# Mutations in a minibinder for peptidyl-prolyl cis-trans isomerase

A phenylalanine on a loop between two strands was the landmark of the binding site on the target, peptidyl-prolyl cis-trans isomerase.

Target sequence: MMAAPPAADKPSPSSATGQPIPESGMKIEKDRVVRFHYTVSEVGQEPIESSKDREPLAILIGHGNIIPGLENAMMDKEAGESFGVDVPAADAYGERRDGLTQRIPKKHFGNTKLAPGQQVVLQTNFGPRAVTVQKVGLSVVDVDLNHPMAGKDLHFDVEIVEVREASAEEVEHGHVHGDGGHHH

Starting binder: QKLEVFVLKNPPQIALIFAVLRLLAKIEEGIPFEKMKEKMKYFYELYRRYARSEEEKEELDEFYEFLLRLVKEFYERKEAERKKKEEEQQ

Here is the predicted structure of the unmutated complex.
């Protein structure tokens, strides 16, 4: 899955003359789309997740679509490059915040079976909220609203597969379009 | 008195909810529901492509429908609160 499918039928009318090969490599910068493989781990630990047995991830650069530390590490790279980077929590999913832990009356969960470590989504007056169950007591549930990766320093191993210009529509919308040009 | 509750089972579901929470933090910027729905669809489709099994995809589909309903209800509630304030100021 590492290689993109070859462009089987593109015309190439100007390259038959022996002209000098153009300078290689479109570099990653704002408003370019990068396709890449990654393996992520907490620093010093076994991998958590990898894209290597699937399609590369495609992301529009400069629009906040991936964590800042990874985006910054990709700048000026080009297709074919591989690198590793340690991303501090502040540049990843954020530091943990103490004000994001709460106690919720157990009755609000009804008959839902709860265990420490579970992620649960609740409807609240302020919209959907995600919590991690920390402790299930007799009458209250201790929950944590921090991102599960908050406070973690992460390691990424990255392989850049492709870099391309974004379309005007992708830049306008701030993200890549899933099927390469399908617009709503 | 009981909350609508969804227990998350897999990483794509977790990724989706946190992407949507980031989007919802921008609601005071006046994003209409149709634009929010479009952005939610982008993240849903993104994470669906990276699910590790058909089971994870099906679980994500179920959660996505749940989450769309919750976000729609949130927008409807915000609109109702706006109208109530306008009536009180008349």

All structures and binding outcomes here were computed, not measured.

That phenylalanine, target F126, lay against helix 3 of the 90-residue binder. The binder's N-terminal segment paired through backbone hydrogen bonds with the target strand carrying Q119, V121 and Q123. Helix 1 rested on target V121, A130 and H147, while helix 2 reached target R54, L57 and H175. Each mutant was made from the incumbent, the best design so far, and compared with it.

## V to A at position 5, L to Q at position 8, F to Y at position 74

This mutant was predicted to bind the target far worse. Binder A5 no longer reached target L122, and binder Q8 traded packing against target Q119 and V121 for a hydrogen bond to the V120 backbone. Binder Y74 kept the old contacts, so thinner nonpolar cover along the strand was the likelier cause.

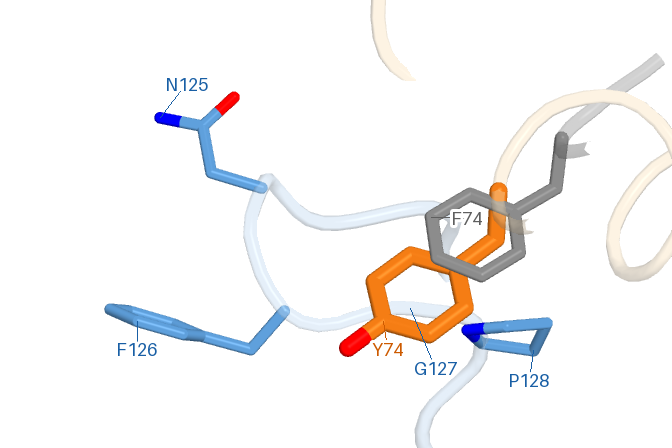
F to Y at position 74, with the old side chain gray, the new one orange and target N125 through P128 blue. These views use one predicted model apiece and draw its polar contacts as dashes; some don't hold up in repeat predictions, and the text doesn't count them.

## F to V at position 6, L to F at position 24, F to Y at position 63

Modelled binding fell steeply. Binder V6 and Y63 kept their contacts with target V121, and binder F24 added target F126 and G127. Binder L70 left target P128, but the contacts hardly explained so large a drop.

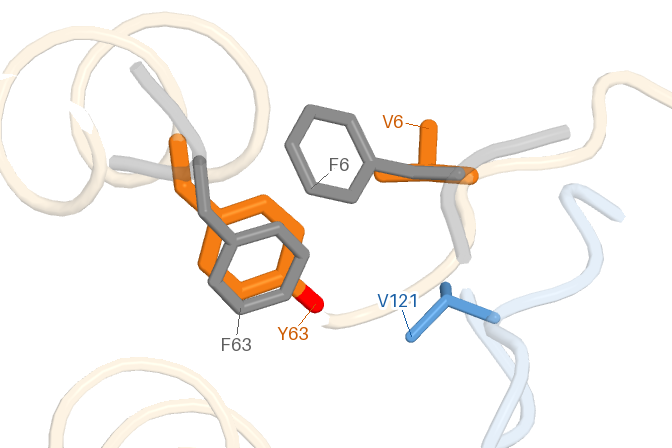
F to V at position 6 and F to Y at position 63, beside target V121.

## E to I at position 4, L to Q at position 8, K to D at position 41

Predicted binding deteriorated sharply. Binder I4 lost the backbone pairing with target Q123, and binder Q8 again gave up target V121. Position 41 had no lasting target contact before or after, which pointed to a loosened N-terminal segment.

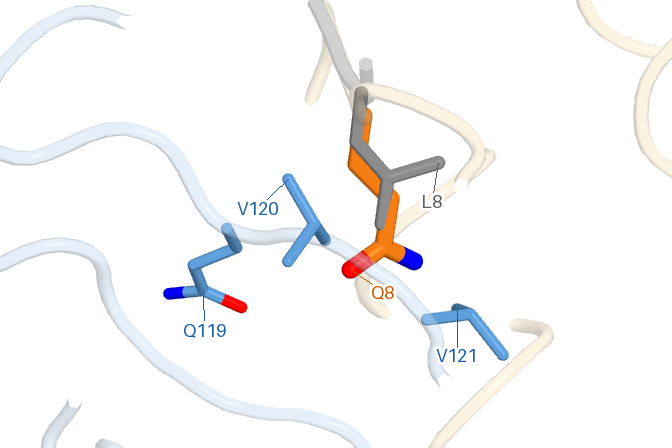
L to Q at position 8, beside target Q119, V120 and V121.

## I to D at position 17, Y to M at position 42, L to N at position 70

Expected affinity was severely compromised. Binder I17 had covered target V121 and A130, whereas D17 only grazed target Y93 and H147. Binder N70 lost target P128, binder M42 stayed against target H175, and the whole binder shifted. Polar replacements probably suited these nonpolar patches poorly.

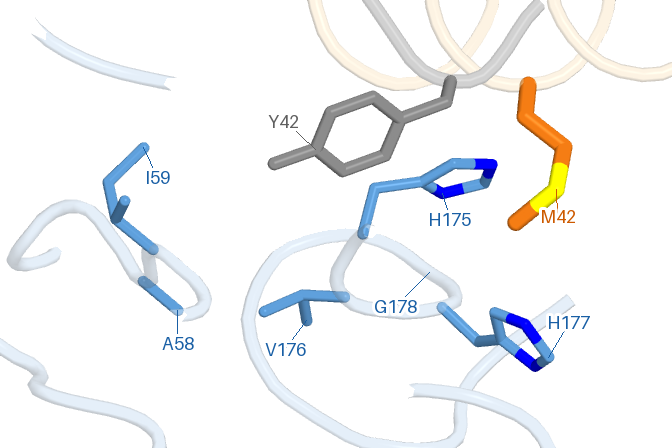
Y to M at position 42, near target A58, H175 and V176.

## L to H at position 3, Y to Q at position 42, A to K at position 51

The modelled interaction lost strength. Binder H3 gave up leucine's backbone pairing with target H108 and its packing against L122, and neighbouring binder E4 came unpaired too, suggesting a frayed end. Binder Q42 only brushed target H175, and binder K51 found no steady partner.

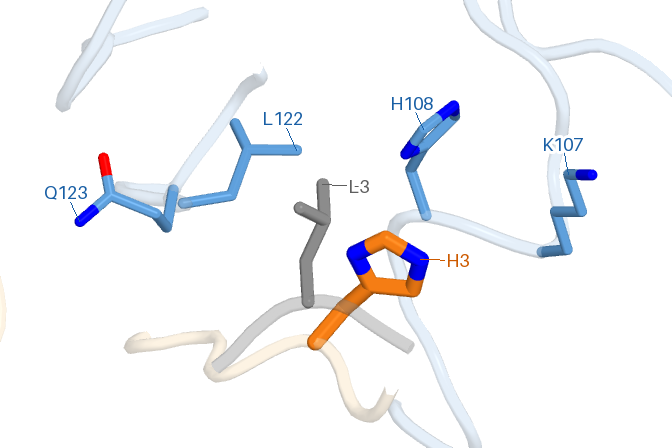
L to H at position 3, near target H108, L122 and Q123.

## K to E at position 39, R to I at position 49, Y to F at position 50

The interface was predicted to weaken. Without its hydroxyl, binder F50 still lay against target R54 and L57 but lost the hydrogen bonds to the E55 and P56 backbone. Binder positions 39 and 49 had been marginal contacts, so losing those bonds with no local replacement may have mattered most.

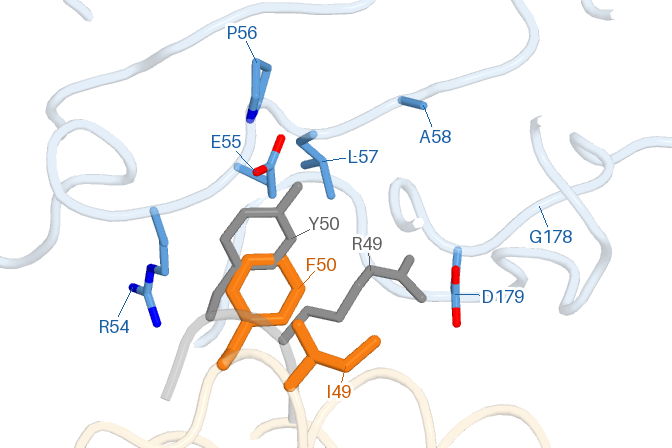
Y to F at position 50 and R to I at position 49, near target R54 through A58 and D179.

## L to E at position 46, R to K at position 49, Y to L at position 50

This mutant was predicted to bind better and became the incumbent, carrying all three mutations forward. The tyrosine's hydroxyl bonds vanished again, but binder K49 now bonded to the backbone of target P56. Binder E46 exchanged packing against target L57 for a hydrogen bond to the A58 backbone, which binder Y42 also engaged. Binder L50 settled against target Y38 and S51. Together, these new contacts plausibly outweighed the losses.

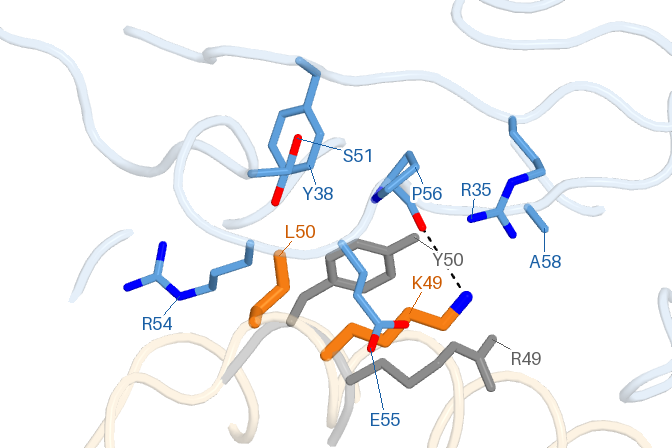
Y to L at position 50 and R to K at position 49, near target Y38, S51, E55 and P56.

## A to L at position 19, F to Y at position 43, R to I at position 52

Computed binding dropped far below that of the new incumbent. Binder L19 and Y43 both added contacts with target N65, but binder I52 scarcely reached target R54. Farther away, binder Q1 and L3 lost their hydrogen bonds to target H108, perhaps costing more than the additions gave.

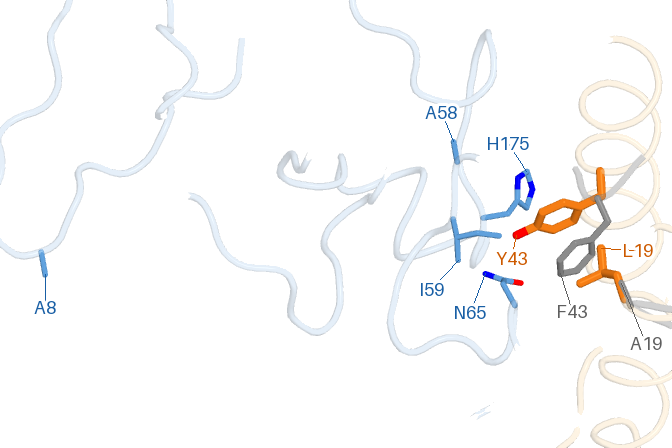
F to Y at position 43 and A to L at position 19, near target I59 and N65.

## F to N at position 6, A to V at position 19, L to M at position 24

Predicted binding deteriorated greatly. Binder N6 stayed paired with target V121, binder M24 stayed against target P128, and position 19 still lacked a steady contact. The effect may have been indirect, since the binder's N-terminus again lost its hydrogen bonds to target H108.

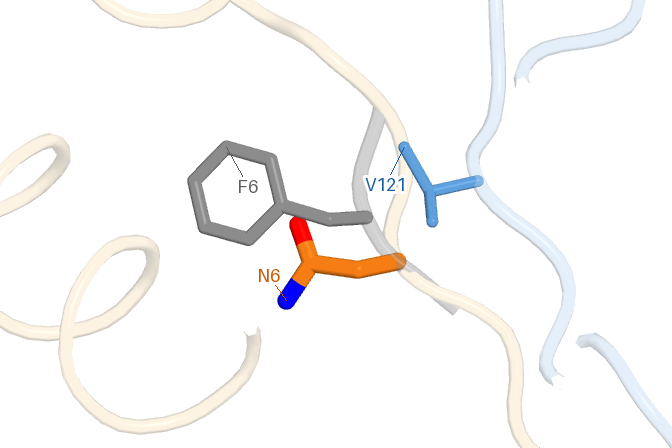
F to N at position 6, beside target V121.

## K to R at position 2, I to T at position 17, R to H at position 52

Expected affinity was essentially unaltered, and the incumbent stayed. Binder R2 leaned on target G110, while binder H52 replaced a like-charge encounter with target R54 by a hydrogen bond. Binder T17 held on to target V121, possibly because threonine shares isoleucine's branched shape.

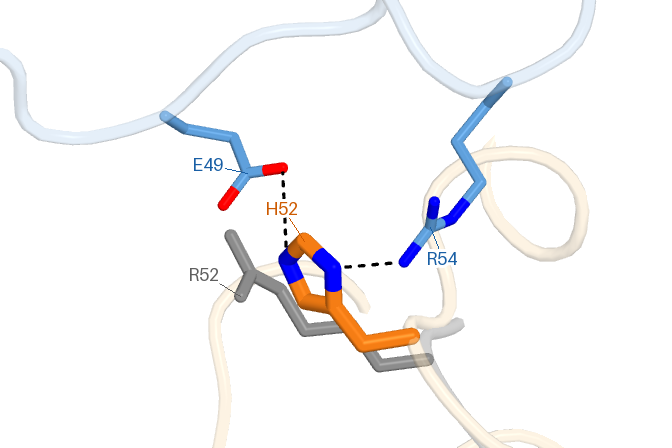
R to H at position 52, near target E49 and R54.

## F to L at position 6, I to F at position 14, Y to L at position 42

The modelled interaction lost much of its strength. Binder L42 gave up the hydrogen bond to target A58 and the contact with V176, and binder K49 lost its bond to target P56, suggesting a looser helix 2. Binder F14 moved from target M2 to Q119. Binder L6 kept its backbone pairing, though it could not be ruled out as a cause.

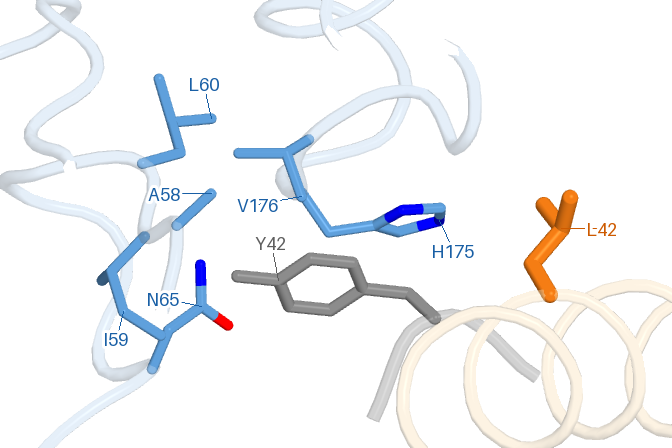
Y to L at position 42, near target A58, H175 and V176.

## L to V at position 24, E to K at position 38, F to P at position 74

The predicted interface became neither stronger nor weaker, and these mutations were not kept. Binder V24 still met target P128, binder P74 still met target F126 and G127, and position 38 remained peripheral. Proline usually disturbs a helix, and binder L70 and R77 did lose hydrogen bonds to the target, but the retained packing apparently sufficed.

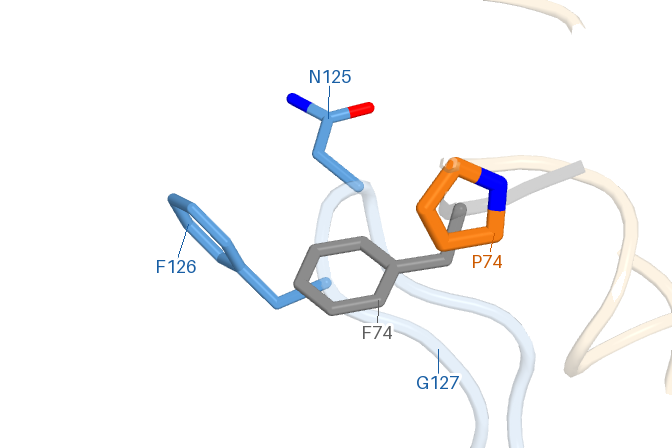
F to P at position 74, beside target N125, F126 and G127.

## I to M at position 14, F to N at position 18, L to E at position 21

This mutant was predicted to bind better and became the incumbent with all three mutations. Binder F18 had lain against target Y93, H147, P148 and M149, whereas the smaller N18 formed hydrogen bonds to target Y93 and H147. Binder E21, replacing a loosely engaged leucine, rested against target R129 and bonded to the A130 backbone. Binder M14 reached target Q119 and P148. This patch seemed to reward partners for its polar groups, though no single mutation could be credited.

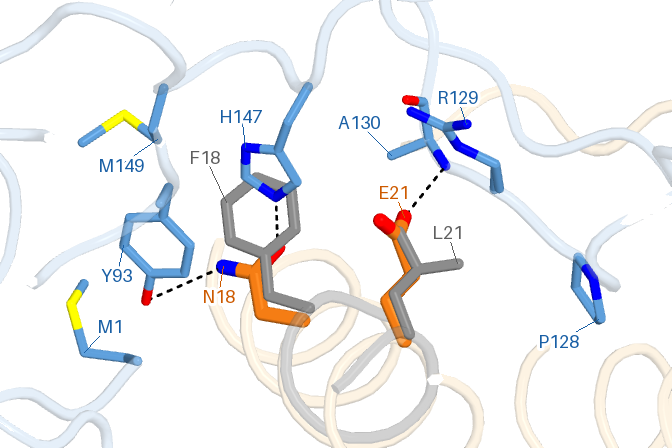
F to N at position 18 and L to E at position 21, near target Y93, R129, A130 and H147.

## L to H at position 3, K to Q at position 26, Y to F at position 42

In the model, binding declined relative to the new incumbent. Binder H3 lost target I104 and F109 along with the backbone pairing to H108, and binder F42 lacked the hydrogen bond to target A58. A new bond from binder Q26 to the backbone of target G64 apparently did not compensate.

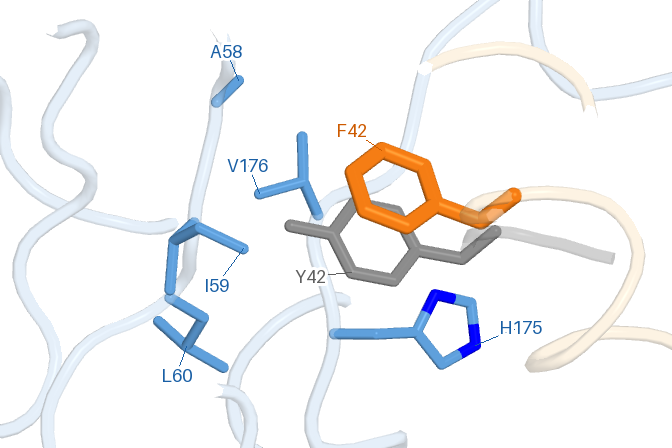
Y to F at position 42, near target A58, H175 and V176.

## I to L at position 17, R to Y at position 22, R to D at position 52

Expected affinity was heavily compromised. Binder R22 had bonded to the backbone of target N65 and rested against I66, whereas Y22 met only target G64. Binder L17 lost target R129. These losses presumably outweighed the new salt bridge between binder D52 and target R54.

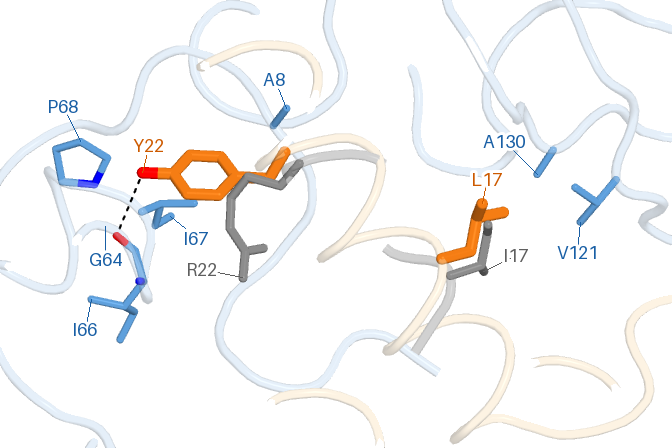
R to Y at position 22 and I to L at position 17, near target G64, I66, V121 and A130.

## The final design and what the target wanted

The best design combined the helix 2 set E46, K49 and L50 with the helix 1 set M14, N18 and E21. It was predicted to bind far better than the starting binder, with a confidently modelled interface.

Final binder: QKLEVFVLKNPPQMALINAVERLLAKIEEGIPFEKMKEKMKYFYEEYRKLARSEEEKEELDEFYEFLLRLVKEFYERKEAERKKKEEEQQ

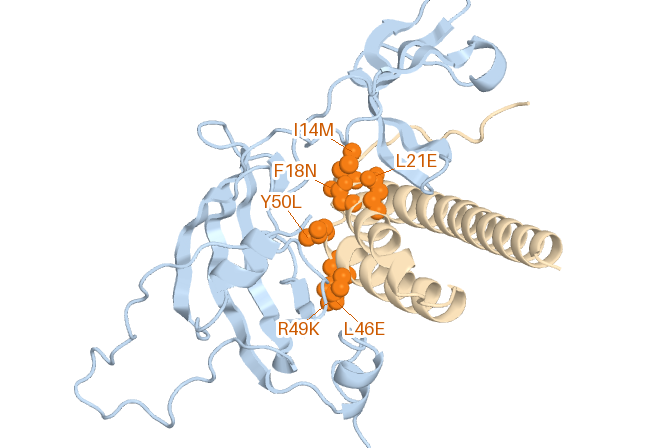
The final complex, with the target pale blue, the binder pale orange and side chains that differ from the start as orange spheres.

Because mutations came in groups, preferences at single positions remained inferences. The predictions favored an N-terminal segment paired with the target strand and carrying nonpolar L3, V5, F6 and L8. They also favored uncharged packing from binder I17 and L70 around target V121 and P128.

Elsewhere, they favored hydrogen-bonding side chains: binder N18 facing target Y93 and H147, and binder E21, R22, Y42 and E46 facing target backbone. Binder K49 and L50 completed the helix 2 contact. Smaller side chains were tolerated at binder positions 24 and 74, even beside target F126.

The changes to avoid, by these predictions, were polar residues at binder positions 3 and 8, a negative charge at 17, and replacement of F6 or Y42, each of which appeared only in mutants with weaker modelled binding.